# Designing a minibinder against a Mesorhizobium DUF982 protein

The binder covers a mostly helical surface on its target, a DUF982 domain-containing protein from Mesorhizobium. Methionine, alanine, valine and leucine side chains form a nonpolar patch there, with charged and polar residues around it.

Target sequence: MAKRTWFYPEVRLLLGRERINVNSLEQAAQILMSDDWPLHDRTCEHAAEMLVKALLGDVDVVEARRAFEAAAKEARILVR

Starting binder, 77 residues: MSKKMSEEEKIEKARELMEEELSDEIGMSKEELEKMSASELIEALKKYTGGSTFDAVMEVLKIVFDILEELEEEEEQ

This is the structural model for those sequences.
Amino acid sequence: MAKRTWFYPEVRLLLGRERINVNSLEQAAQILMSDDWPLHDRTCEHAAEMLVKALLGDVDVVEARRAFEAAAKEARILVR
Amino acid sequence: MSKKMSEEEKIEKARELMEEELSDEIGMSKEELEKMSASELIEALKKYTGGSTFDAVMEVLKIVFDILEELEEEEEQ
Repeated sequence: MAKRTWFYPEVRLLLGRERINVNSLEQAAQILMSDDWPLHDRTCEHAAEMLVKALLGDVDVVEARRAFEAAAKEARILVR
Repeated sequence: MSKKMSEEEKIEKARELMEEELSDEIGMSKEELEKMSASELIEALKKYTGGSTFDAVMEVLKIVFDILEELEEEEEQ
């Protein structure tokens, strides 16, 4: 079984010119909170909320991954 | 490095330290905070600060992230 804080497959981002692969709640939170995250909208707020909930054990990591991916898509940095 | 804390252990420790910090800040006992879900914690912090859900969530993330960063720095010693 995957670790409680890991998710698979990774979420792939293009932040500026940098490609970043994100596969843990900690990494996702670090990036989302960074000044480099381009759009702090309601989708970003929801993803942050889900990351906290998953970090604290209230939701499954898969749900937090889904929310984080949606925020990356809304910020137009999600890549495949 | 055979004695490193797992990611899960670091997060559990970070929660304990976060609860201690919030207890001092908002005046709730650690026993009360310890029993809260993440949703309850976020709502309690919103009431204390009078702020938005986003503000409360970002404060929790910052506290947890700062603690996790410190724990990782200690492992590099």

The binder lays helix 4 across this patch, with further contacts from helices 1 and 3. All structures and binding outcomes here come from computation, not from laboratory measurement. Each variant is built on the running best and compared with it.

## Helix 4 and the nonpolar patch

Variant 1 changes M to F at position 58 and V to I at position 60, where the old residues touch target M33 and V52, respectively. It is predicted to bind more tightly and becomes the running best. Both positions keep their partners, and binder V64 gains target L55. Fuller nonpolar packing may explain the gain, but neither edit can be credited alone.

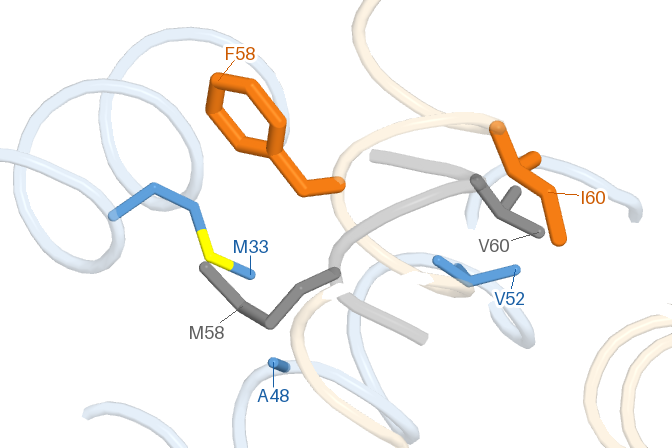
M to F at position 58 and V to I at position 60, with old side chains gray, new ones orange, and target M33, A48 and V52 blue. These views use one predicted model apiece and draw its polar contacts as dashes; the text counts only contacts that most of the models share.

Variant 2 changes V to K at position 57 and L to Y at position 61. The valine lies against target A48, E49 and V52, the leucine against target A29, M33 and V52. The calculation strongly disfavors the pair. No reliable bound arrangement emerges, perhaps because the patch cannot accommodate a buried charge, a bulky ring, or both.

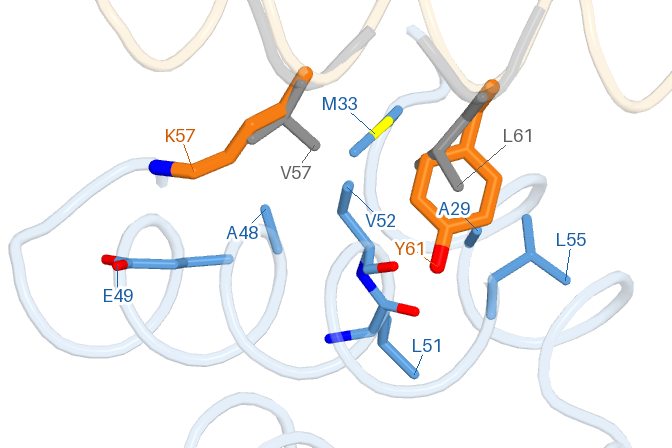
V to K at position 57 and L to Y at position 61, with target A29, M33, A48, E49 and V52.

## Helix 3 at the edge of the patch

Variant 3 changes A to H at position 38. The alanine touches target V52, K53, L56 and D58, and its backbone hydrogen-bonds to that aspartate. The edit is predicted to be deleterious. Histidine also bonds to target D58 but loses V52, suggesting that a polar ring fits this edge poorly.

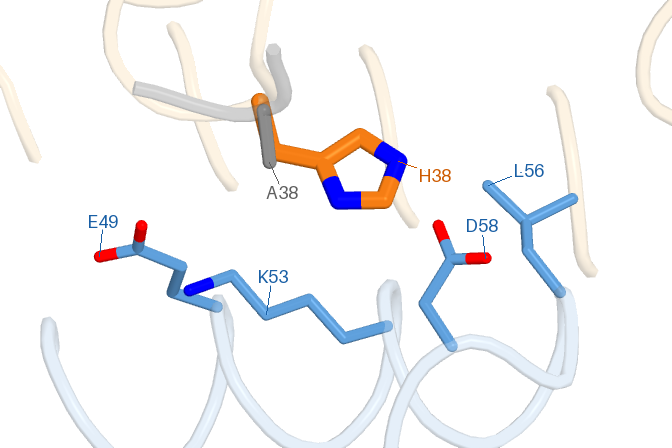
A to H at position 38 near target K53, L56 and D58, with the old binder overlaid on the new pose.

Variant 4 edits the same alanine, A to V at position 38. Predicted to bind more tightly, it becomes the running best. Valine touches only target V52 and K53, while binder I11 and M18 gain target L56 and binder S39 hydrogen-bonds to target E49. Although helix 4 loses some contact, a compact branched residue may seat the neighboring helices better.

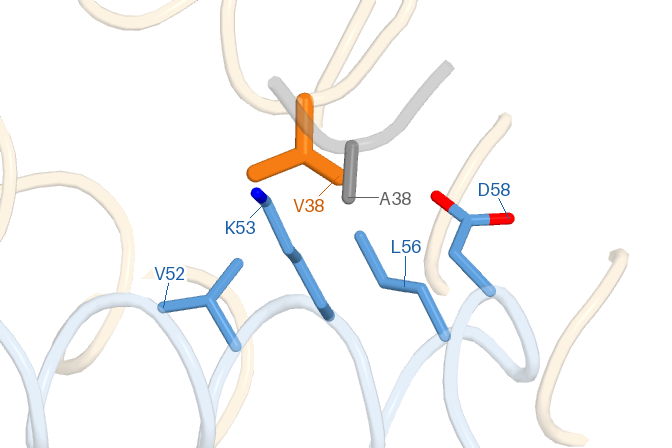
A to V at position 38, with target V52, K53, L56 and D58.

## Along helix 4 and its neighbors

Variant 5 changes T to N at position 53, which touches target E45, and K to L at position 62, which grazes target M33. The pair is predicted to be neutral and is not kept. Asparagine adds a hydrogen bond to target E45 and leucine rests on M33, but these contacts may be too exposed to add much.

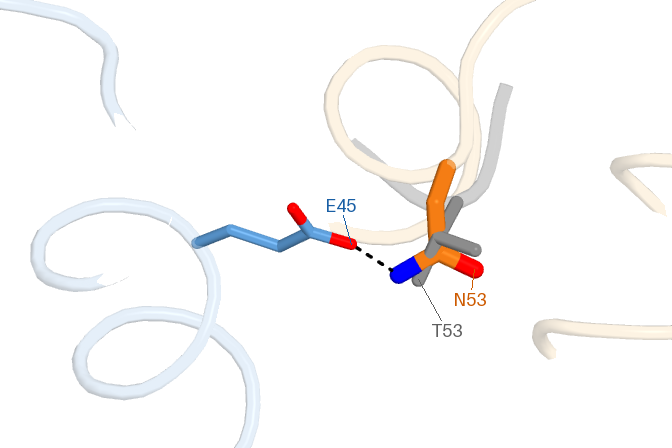
T to N at position 53, with target E45.

Variant 6 changes I to T at position 11 and F to Y at position 54. The isoleucine contacts target R4 and L56, the phenylalanine target H40 and E45. This variant is predicted to bind much more weakly. Threonine hydrogen-bonds to target R4 and tyrosine to target H40, yet such bonds may not repay the cost of stripping water from the hydroxyls.

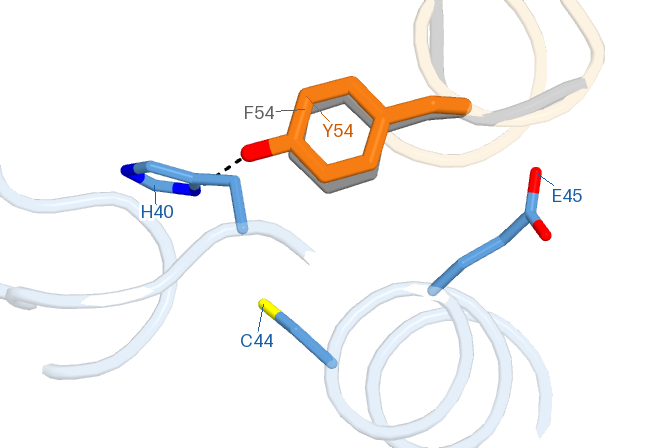
F to Y at position 54, with target H40, C44 and E45.

Variant 7 changes V to A at position 57, where valine meets target A48 and E49. The calculation disfavors it. Alanine reaches only target A48, and binder L61 loses target L51, so the smaller side chain probably leaves the interface underfilled.

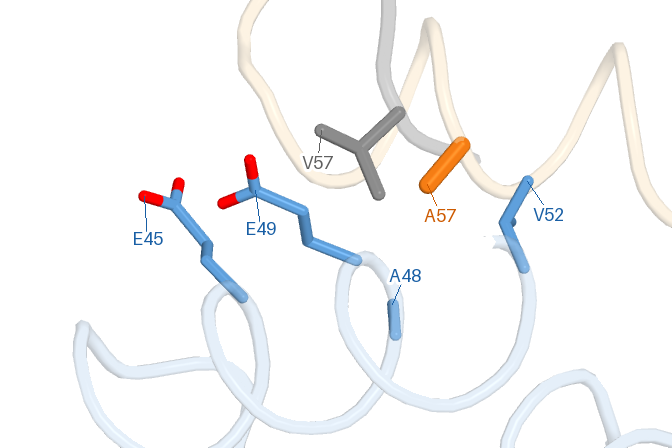
V to A at position 57, with target E45, A48, E49 and V52.

Variant 8 changes that valine differently, V to L at position 57, alongside I to T at position 11, beside target R4 and L56. The combination is predicted to be strongly deleterious. Leucine adds target E45, threonine again bonds to target R4, and binder S39 loses its bond to target K53. Threonine, shared with variant 6, is a plausible cause but is never tested alone.

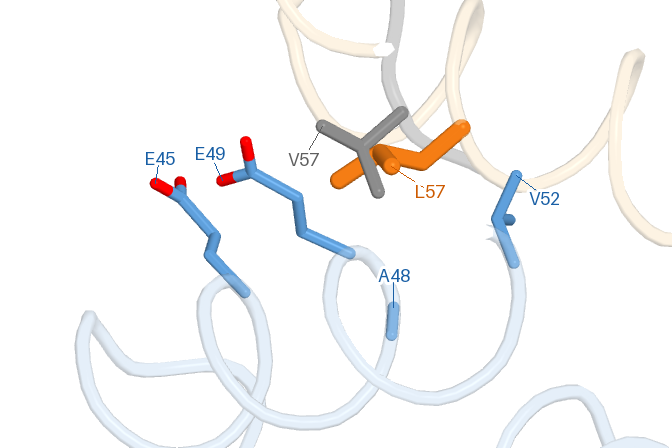
V to L at position 57, with target E45, A48, E49 and V52.

Variant 9 changes V to K at position 38, next to target V52 and K53, and V to W at position 64, next to target L55 and L56. Much weaker binding is predicted. The binder shifts: lysine moves to target L56 and D58, tryptophan keeps the old partners, and binder I11 and M18 lose target L56. Either larger residue could be displacing helix 1.

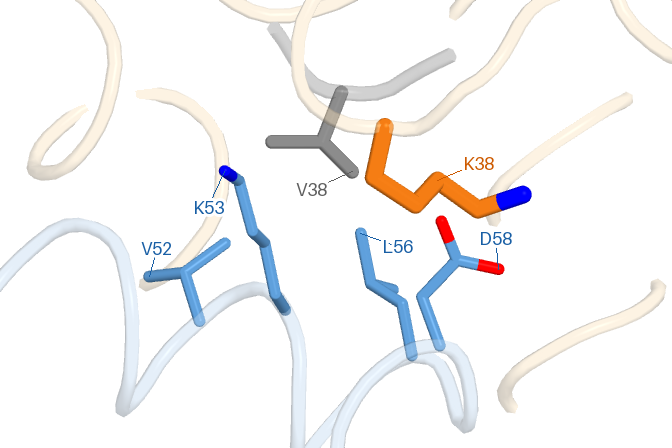
V to K at position 38, with target V52, K53, L56 and D58.

Variant 10 changes I to V at position 42 and L to A at position 61. The isoleucine touches target E49, while the leucine spans target A29, M33, A48, L51 and V52. The pair is disfavored by the calculation. Valine has no stable contact and alanine retains only target M33, which likely leaves a hollow over the patch.

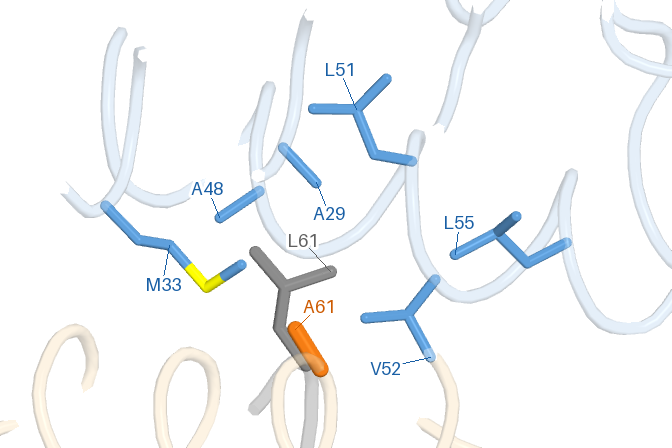
L to A at position 61, with target A29, M33, A48, L51 and V52.

## Helix 1 beside target L56

Variant 11 changes E to N at position 7 and R to V at position 15. In the running best, still variant 4, the glutamate has no lasting contact and the arginine brushes target L56 and D58. The edits are predicted to be strongly deleterious. Asparagine skims target T5 and valine meets L56, but the binder shifts, and its I11 loses target R4 and L56. That displacement may outweigh the new contacts.

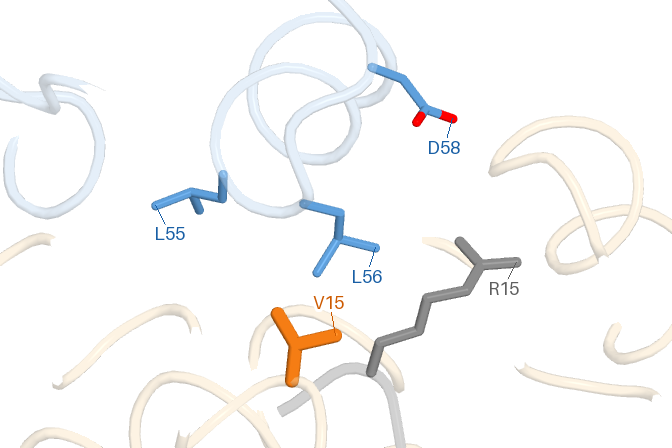
R to V at position 15, with target L55, L56 and D58.

Variant 12 edits only that arginine, R to Y at position 15. It is predicted to bind more weakly. Tyrosine settles against target L56 while binder I11 and M18 lose it, so the ring appears to compete with its own neighbors.

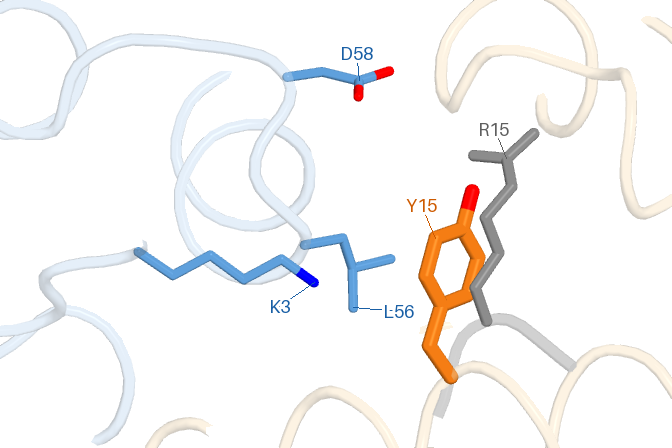
R to Y at position 15, with target K3, L56 and D58.

## Around target M33 and the polar rim

Variant 13 changes F to H at position 58, where phenylalanine touches target L32 and M33. The calculation disfavors the edit. Histidine keeps only target M33, and its polarity probably suits these nonpolar partners less well.

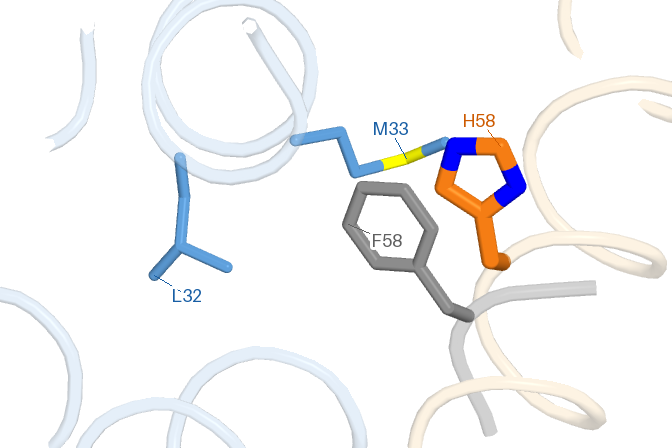
F to H at position 58, with target L32 and M33.

Variant 14 changes F to Y at position 65, facing target E26, Q30 and M33. The edit is predicted to be beneficial and joins the running best. The partners are unchanged, so contacts do not explain the gain. Possibly the hydroxyl suits the polar rim while the ring still covers the methionine.

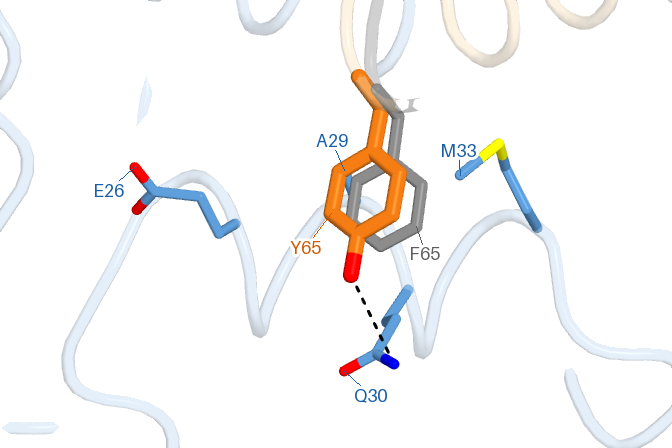
F to Y at position 65, with target E26, A29, Q30 and M33.

Variant 15 changes F to M at position 58 and E to K at position 72. The phenylalanine now contacts target L32, M33, C44 and A48, and the glutamate forms a salt bridge with target K3. Favored by the calculation, this becomes the running best. Methionine touches only target M33 and lysine has no stable partner, though binder F54 gains target C44 and binder K62 gains target M33. The contacts offer no clear explanation. Lysine might relieve repulsion from target E26, which lies near binder E72 in the starting design.

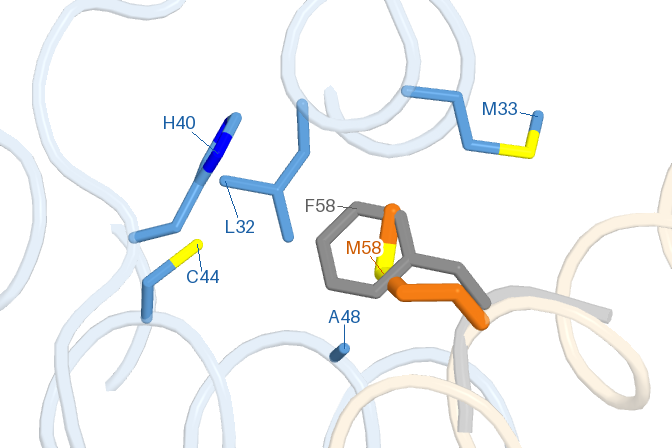
F to M at position 58, with target L32, M33, C44 and A48.

Variant 16 changes A to Y at position 14, which lightly contacts target L56, and M to H at position 58, which rests on target M33. It is predicted to bind far more weakly. Tyrosine reaches target L55 and hydrogen-bonds to E26, while histidine nearly loses target M33. The histidine probably hurts, as in variant 13, and the tyrosine may add crowding.

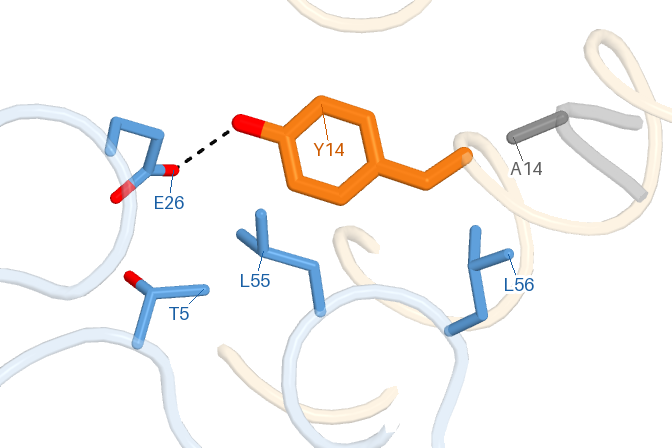
A to Y at position 14, with target T5, E26, L55 and L56.

Variant 17 changes S to A at position 39, where serine hydrogen-bonds to target E49 and K53. The edit is predicted to be neutral, and serine stays. Alanine only grazes target E49, suggesting that those bonds offer little advantage over bonds to water.

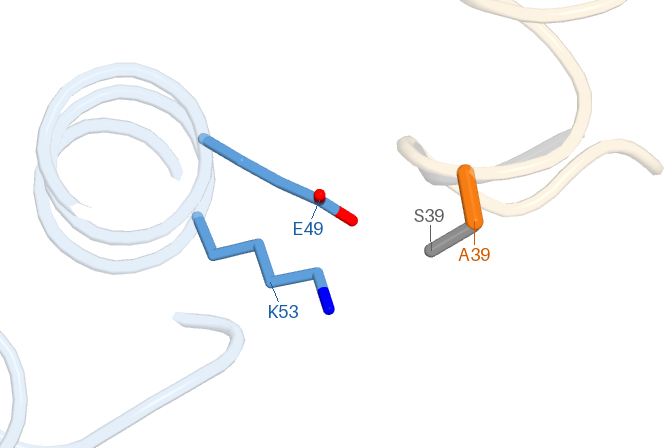
S to A at position 39, with target E49 and K53.

## The whole interface

The overall best is variant 15, predicted to bind far more tightly than the start, with a confidently modelled interface. It carries V38, I60, Y65 and K72, with position 58 back to methionine.

Final binder: MSKKMSEEEKIEKARELMEEELSDEIGMSKEELEKMSVSELIEALKKYTGGSTFDAVMEILKIVYDILEELKEEEEQ

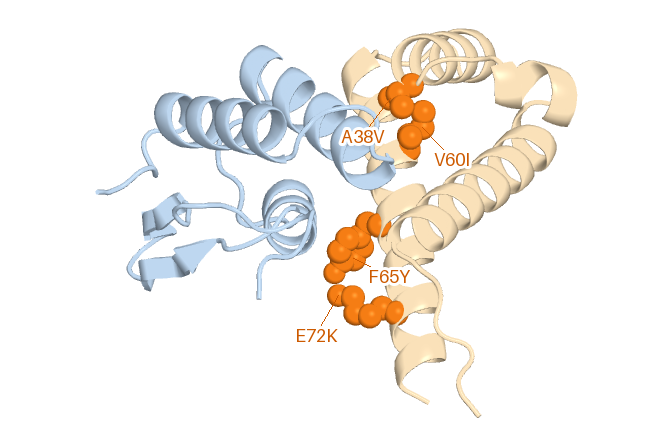
The final complex, with the target pale blue, the binder pale orange, and side chains that differ from the start as orange spheres.

The predictions favor a closely fitted nonpolar face on binder helix 4: valine at 57 over target A48, leucine at 61 across the patch, and methionine or phenylalanine at 58 against target M33. Binder F54, I60 and V64 complete that face, although they, like L61, are edited only in pairs. Beside it, the favored designs place a compact valine at 38 against target V52 and K53, and nonpolar I11 and M18 against target L56. At the rim, tyrosine is preferred at binder position 65, and lysine at 72 is favored as part of a paired edit.

The calculation disfavors histidine at binder positions 38 and 58, alanine at 57 and tyrosine at 15. It also disfavors pairs that put charge or bulky rings into the center, shrink position 61 or make position 11 polar. Extra hydrogen bonds bring no dependable predicted gain, so keeping the nonpolar contacts well seated appears to matter more.